Fitting a nanobody to an HNH nuclease domain

The chemical problem at this site was to cover exposed aromatic and aliphatic side chains while accommodating the charged groups scattered among them. Burying hydrocarbon is generally favorable, but burying a charge without a partner is costly. The target was an HNH nuclease domain-containing protein from a marine sediment metagenome. All complexes were modeled, so both the structures and the binding outcomes were predictions rather than measurements.

Target sequence: MLSLNSLSLDYMWENVSRGDPDECWEWLGERHKSGHGRLKAVNHAGKEIYLSAHRVIWGLVNGREGIKRKTLHHECENPPCCNLRHLQPMTKAAHVDLHRPKEGDNE

Starting nanobody: QVQLQESGGGLVQAGGSLRLSCAASGSILIIVYAGWYRQAPGKQRELLASILGETATSYADSVKDRFTISRDNAKNTVYLQINSLKPEDTAVYYCNSLQRDSRGRYYAYWGQGTQVTVSS

Numbering runs sequentially along each chain, not by an antibody scheme. Every swap was in the binder, and each mutant was built from and compared with the current lead, initially this nanobody.

Our model suggested that Thr57Lys with Gly104Trp greatly enhanced recognition of the target. In CDR2, Lys57 only grazed the target's Asp10 and Trp13, as threonine had. In CDR3, Gly104 had made no lasting contact, whereas tryptophan packed against the target's Trp58, Asn62, Gly66 and Pro89. The new ring was the likelier cause, though this pair could not establish that. Both swaps were carried forward.

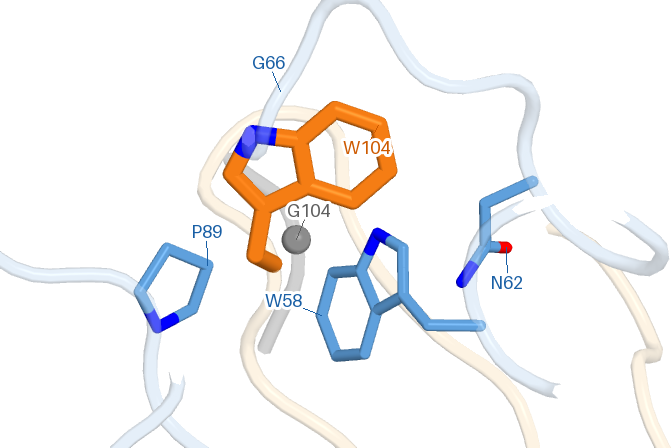
Gly104Trp beside the target's Trp58, Asn62, Gly66 and Pro89, with the old side chain gray, the new one orange and target residues blue. Dashes in these pictures mark polar contacts in a single prediction; a bond that most other predictions lack is treated as absent in the text.

The predicted binding outcome for Tyr33His with Asn96Asp, relative to the current lead, was a large loss. His33 in CDR1 still lay against the target's Trp13 and Trp25. Asp96 in CDR3 stayed on the target's Pro21 and added a salt bridge to its Arg85, while the binder's Ser58 and Tyr106 lost some packing. Either more polar side chain may have been costly to bury, and the pair was dropped.

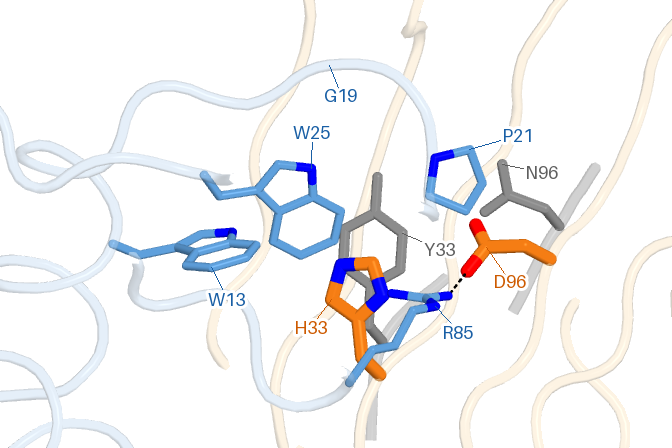
Tyr33His and Asn96Asp with the target's Trp13, Pro21, Trp25 and Arg85.

In this model, Asn96Arg with Tyr106Phe appeared to leave the binder far worse at binding. Asn96 had rested on the target's Pro21, and Tyr106 in CDR3 had packed on its Trp58, Leu84 and Arg85 and hydrogen-bonded to its Asn62. The mutant could not be placed reliably, so its contacts were unknown. A long cation near the target's Arg85 was one plausible difficulty. Neither swap was kept.

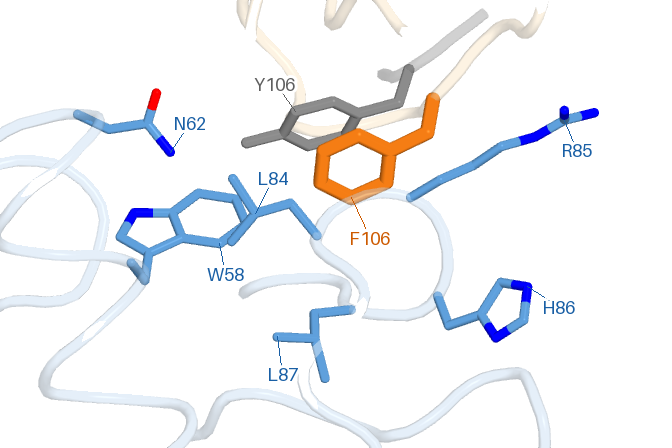
Tyr106Phe, laid onto the current lead's pose, with the target's Trp58, Asn62, Leu84 and Arg85.

Our model suggested that Tyr33Phe with Leu98Ile enhanced recognition. Phe33 preserved the packing on the target's Trp13 and Trp25. Ile98 in CDR3 kept leucine's contacts with the target's Pro21 and Arg85 and also reached its Trp25, perhaps because the branching fitted better. Elsewhere, the binder's Val32 met the target's Leu84, and its Ser58 hydrogen-bonded to the target's Glu14. This mutant became the current lead.

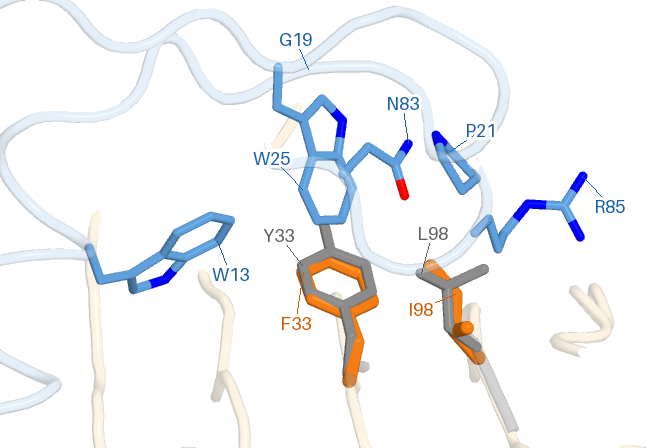
Leu98Ile and Tyr33Phe with the target's Trp13, Pro21, Trp25 and Arg85.

For Trp104Gly, the computed outcome was a large loss in binding. Removing the ring erased its packing on the target's Trp58, Asn62, Gly66 and Pro89, and the binder's Tyr106 lost a backbone hydrogen bond to the target's Arg85. This reversal isolated the tryptophan as a major contributor, presumably through the surface it buried. Trp104 stayed.

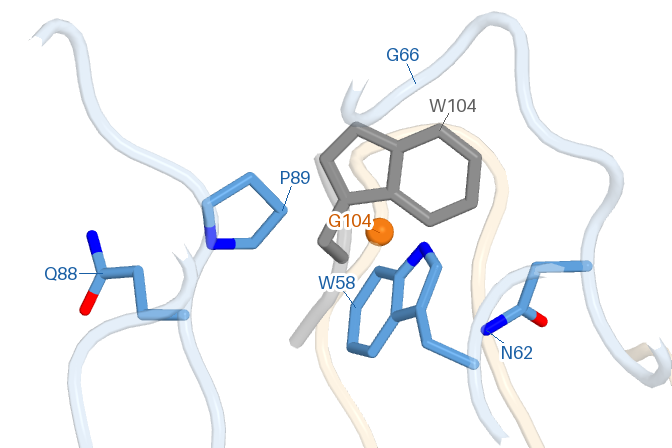
Trp104Gly with the target's Trp58, Asn62, Gly66 and Pro89.

Phe33Ala with Arg103Met appeared, in the model, to leave the binder much worse at binding, and was discarded. No dependable pose emerged. Phe33 had covered the target's Trp13 and Trp25, while Arg103 in CDR3 had only brushed its Gln88, so the missing ring was the stronger suspect.

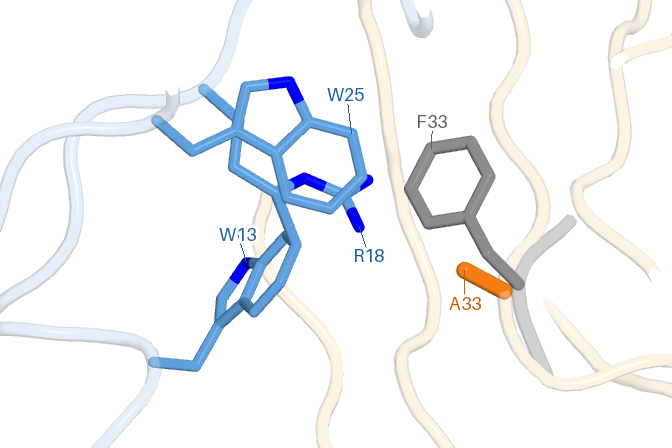
Phe33Ala with the target's Trp13, Arg18 and Trp25.

Our model suggested that Asn96Ser improved recognition. Asparagine had packed on the target's Pro21, but serine scarcely reached it. The binder's framework residues Tyr37 and Trp110 gained packing on the target's Asp20, although Tyr37 left Pro21. A smaller side chain may have let the framework settle against this target loop. Ser96 joined the current lead.

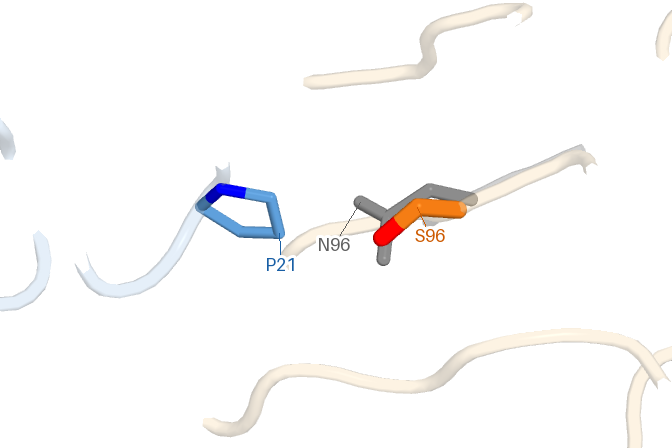
Asn96Ser beside the target's Pro21.

The predicted outcome for Phe33Leu was a large loss in binding. Leucine still touched the target's Trp13 and Trp25, but the binder's Val32, Ser58 and Trp110 each lost a packing contact. Hydrophobicity alone seemed insufficient, and a broad, flat ring probably suited the two indoles better. Phe33 was retained.

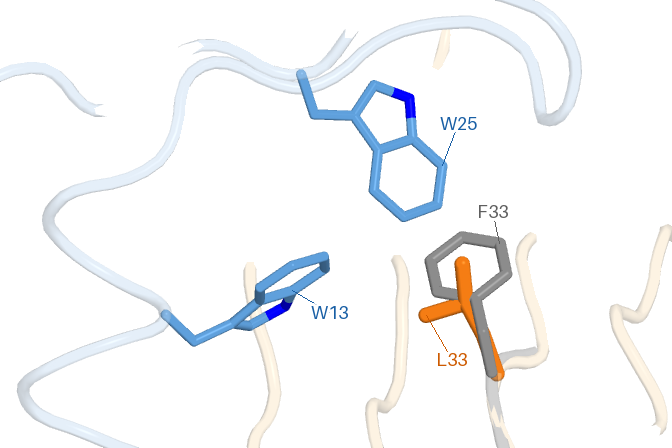
Phe33Leu with the target's Trp13 and Trp25.

In this model, Thr55Ser with Ile98Phe appeared to weaken binding. Position 55 in CDR2 remained at the margin of the target's Asp10. Phe98 met the same target residues as isoleucine, Pro21, Trp25 and Arg85, but the binder's Val32 lost the target's Leu84. The larger ring may have displaced its neighbors. Neither swap advanced.

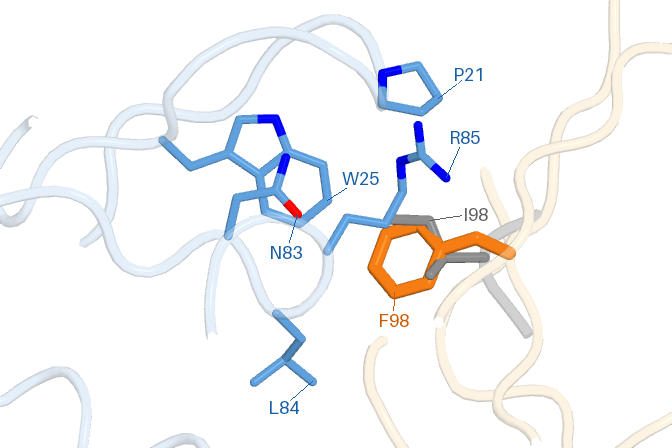
Ile98Phe with the target's Pro21, Trp25, Leu84 and Arg85.

Our model suggested that Arg100Tyr, in CDR3, hindered recognition. Arginine had hydrogen-bonded to the target's Asn62, whereas tyrosine found no stable partner, and the binder's Tyr106 lost its hydrogen bond to the target's Trp58. A long, flexible donor apparently reached where a rigid ring could not, so Arg100 stayed.

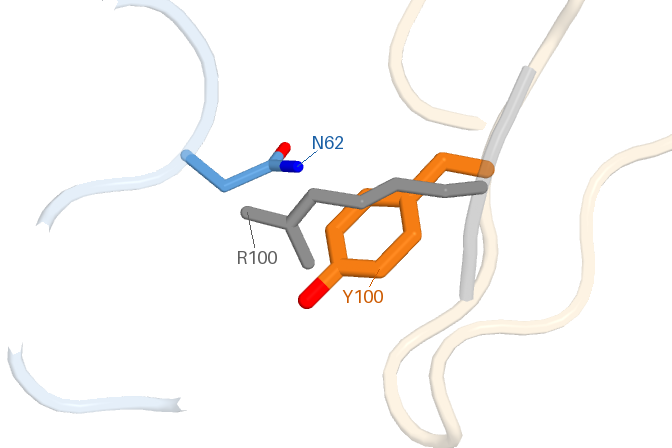
Arg100Tyr near the target's Asn62.

For Ser96Thr with Arg100Ile, the modeled outcome was a large loss in binding. Thr96 restored packing on the target's Pro21, while Ile100 merely skimmed its Asn62 and could not hydrogen-bond to it. The binder's Tyr106 also lost its backbone bond to the target's Arg85. Added bulk and the missing donor could both have contributed, and both swaps were rejected.

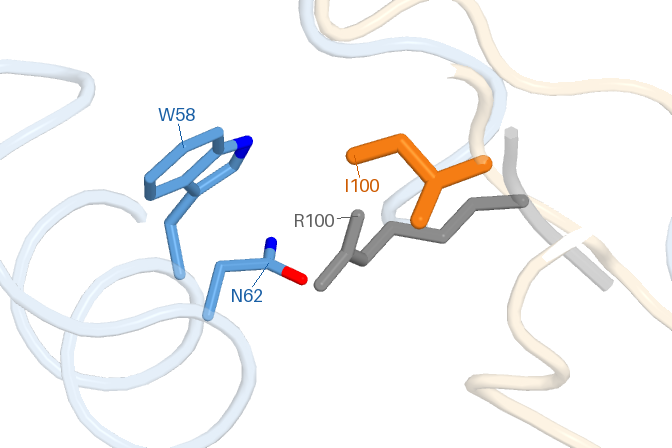
Arg100Ile with the target's Trp58 and Asn62.

In this model, Ser58Glu with Tyr106Phe appeared to leave binding about the same. In CDR2, Ser58 had hydrogen-bonded to the target's Glu14 and Arg18. Glutamate formed a salt bridge with Arg18 but approached the like charge of Glu14, effects that may have canceled. Phe106 gave up the hydroxyl's bonds to the target's Trp58 and Asn62 while still packing on its Trp58, Leu84 and Arg85. This tolerance pointed toward Arg96 as the trouble in the earlier Phe106 mutant. The current lead stood.

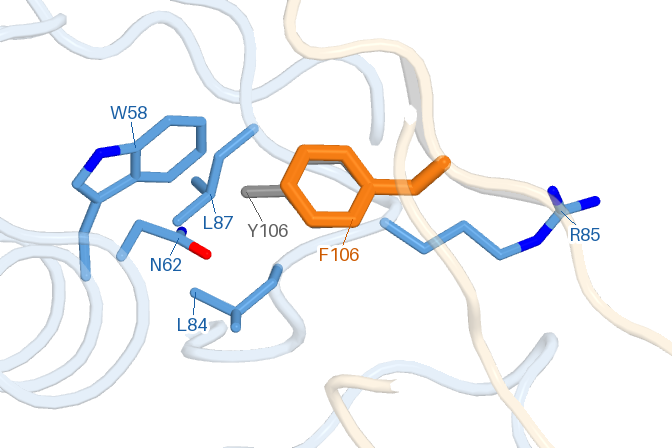
Tyr106Phe with the target's Trp58, Asn62, Leu84 and Arg85.

Our model suggested that Gly53Asn with Ser96Tyr severely hindered recognition. Gly53 in CDR2 had lightly touched the target's Leu9 and Val61, and Ser96 its Pro21. The mutant had no trustworthy pose. Either enlargement could have crowded the interface, and neither was kept.

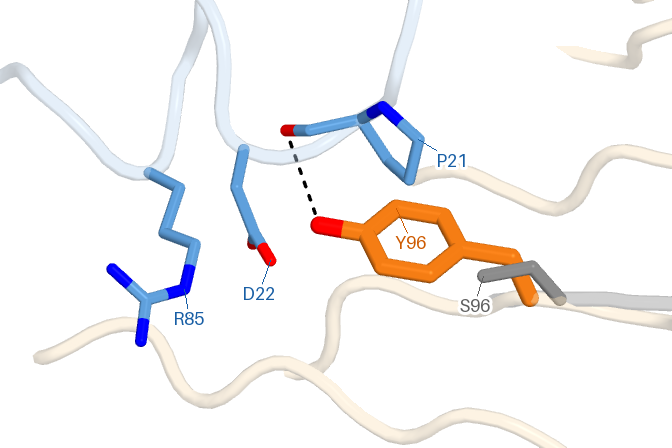
Ser96Tyr with the target's Pro21, Asp22 and Arg85.

The predicted binding outcome for Tyr107Phe was a wash. Either ring at this CDR3 position only grazed the target's Arg85, so the hydroxyl seemed to have little to do. Tyr107 remained.

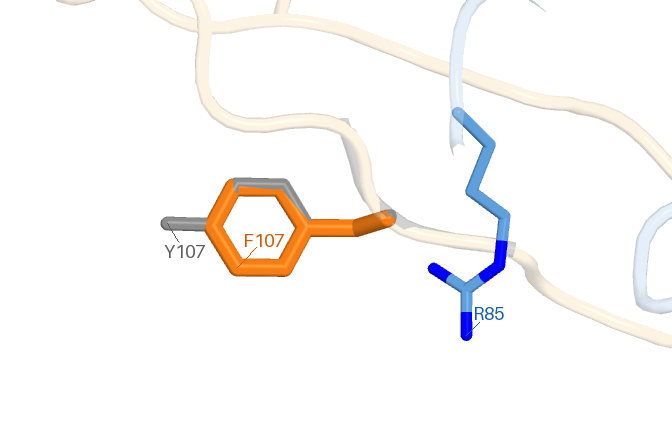
Tyr107Phe near the target's Arg85.

In this model, Ala108His appeared to make the binder worse at binding. Histidine kept this CDR3 position's packing on the target's Pro21 and Arg85 and added a hydrogen bond to its Asp22. However, the binder's Tyr106 lost its backbone bond to Arg85, suggesting that the extra bulk shifted the loop. Ala108 was kept.

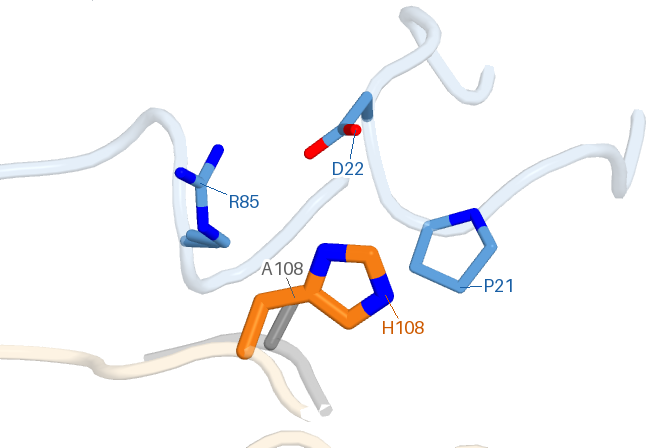
Ala108His with the target's Pro21, Asp22 and Arg85.

Our model suggested that Tyr106Trp had no clear effect on recognition. The indole packed on the target's Trp58, Leu84 and Arg85, trading tyrosine's hydrogen bonds for bonds to the backbone of the target's Leu84 and Leu87. The binder's Trp104 gained a backbone bond to the target's Gln88 but lost contact with its Gly66. These exchanges seemingly balanced, and Tyr106 stayed.

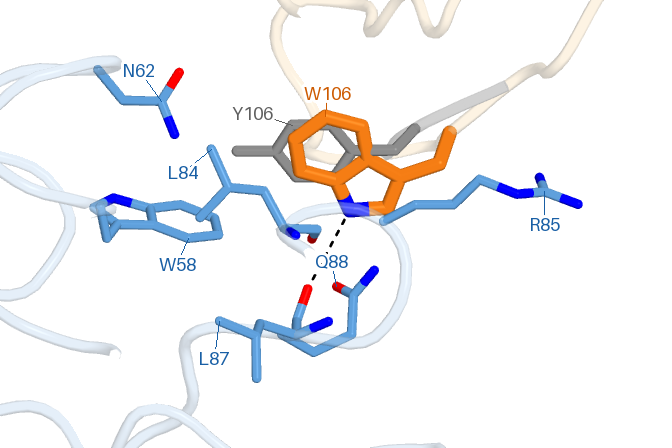
Tyr106Trp with the target's Trp58, Leu84, Arg85, Leu87 and Gln88.

For Phe33Tyr, the computed binding outcome was essentially a tie, and Phe33 stayed. Both rings packed on the target's Trp13 and Trp25. The hydroxyl's apparent irrelevance suggested that Leu98Ile had supplied the earlier paired gain, although the background now included Ser96.

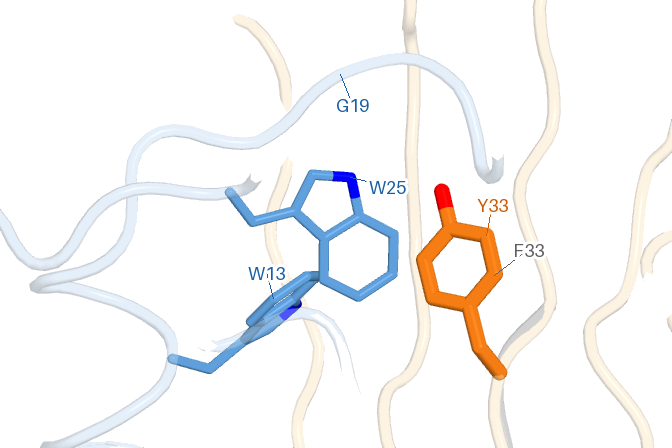
Phe33Tyr with the target's Trp13, Gly19 and Trp25.

In this model, Ser58Asn with Tyr107Trp appeared to leave the binder no better or worse at binding. Asn58 reproduced serine's hydrogen bonds to the target's Glu14 and Arg18, and Trp107 remained at the fringe of its Arg85. With the contacts conserved and nothing gained, neither swap was adopted.

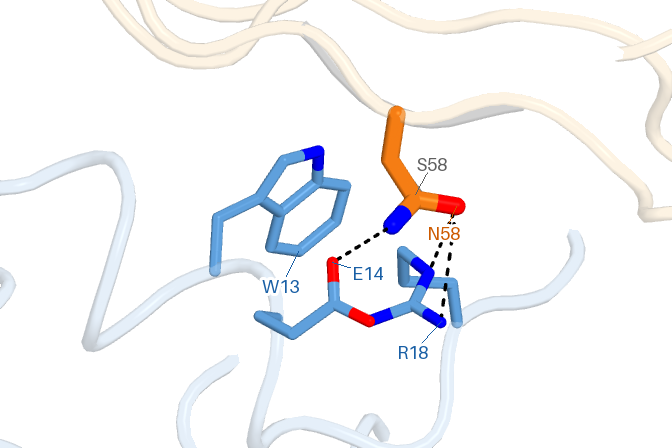
Ser58Asn with the target's Trp13, Glu14 and Arg18.

The best design was therefore the Asn96Ser mutant, which also carried Tyr33Phe, Thr57Lys, Leu98Ile and Gly104Trp. Its interface was modeled with confidence, and it was predicted to bind far better than the starting nanobody.

Final sequence: QVQLQESGGGLVQAGGSLRLSCAASGSILIIVFAGWYRQAPGKQRELLASILGETAKSYADSVKDRFTISRDNAKNTVYLQINSLKPEDTAVYYCSSIQRDSRWRYYAYWGQGTQVTVSS

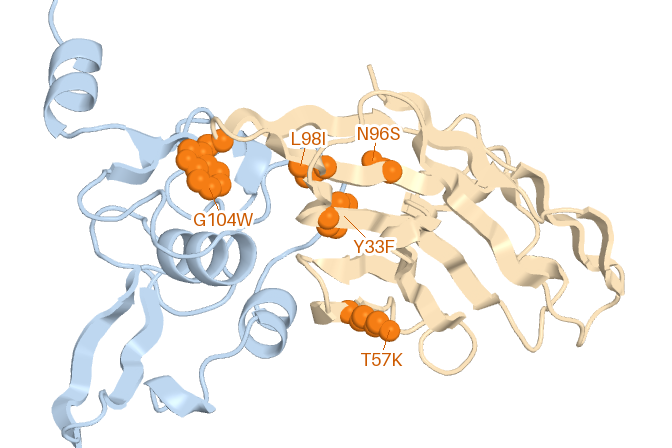
The whole final complex, with the target pale blue, the binder pale orange and side chains that differ from the start as orange spheres.

The predictions favored aromatic rings at three binder positions: tryptophan at 104 over the target's Trp58 and Pro89, phenylalanine or tyrosine at 33 against its Trp13 and Trp25, and tyrosine or another large ring at 106 beside its Leu84 and Arg85. Around the target's Pro21 they favored compact side chains, namely the binder's Ser96, Ile98 and Ala108, and at its Asn62 the long donor Arg100. Binder positions 58 and 107 tolerated the changes tried. The binder's Leu52 and Ala56 on the target's Leu9 and Trp13, and its Arg45 paired with the target's Asp20, persisted but were never varied.

The predictions disfavored shrinking the rings at 33 or 104, removing the arginine at 100, and adding bulk or probably charge near the target's Pro21. A new salt bridge or hydrogen bond did not ensure a predicted gain, particularly when neighboring contacts were lost.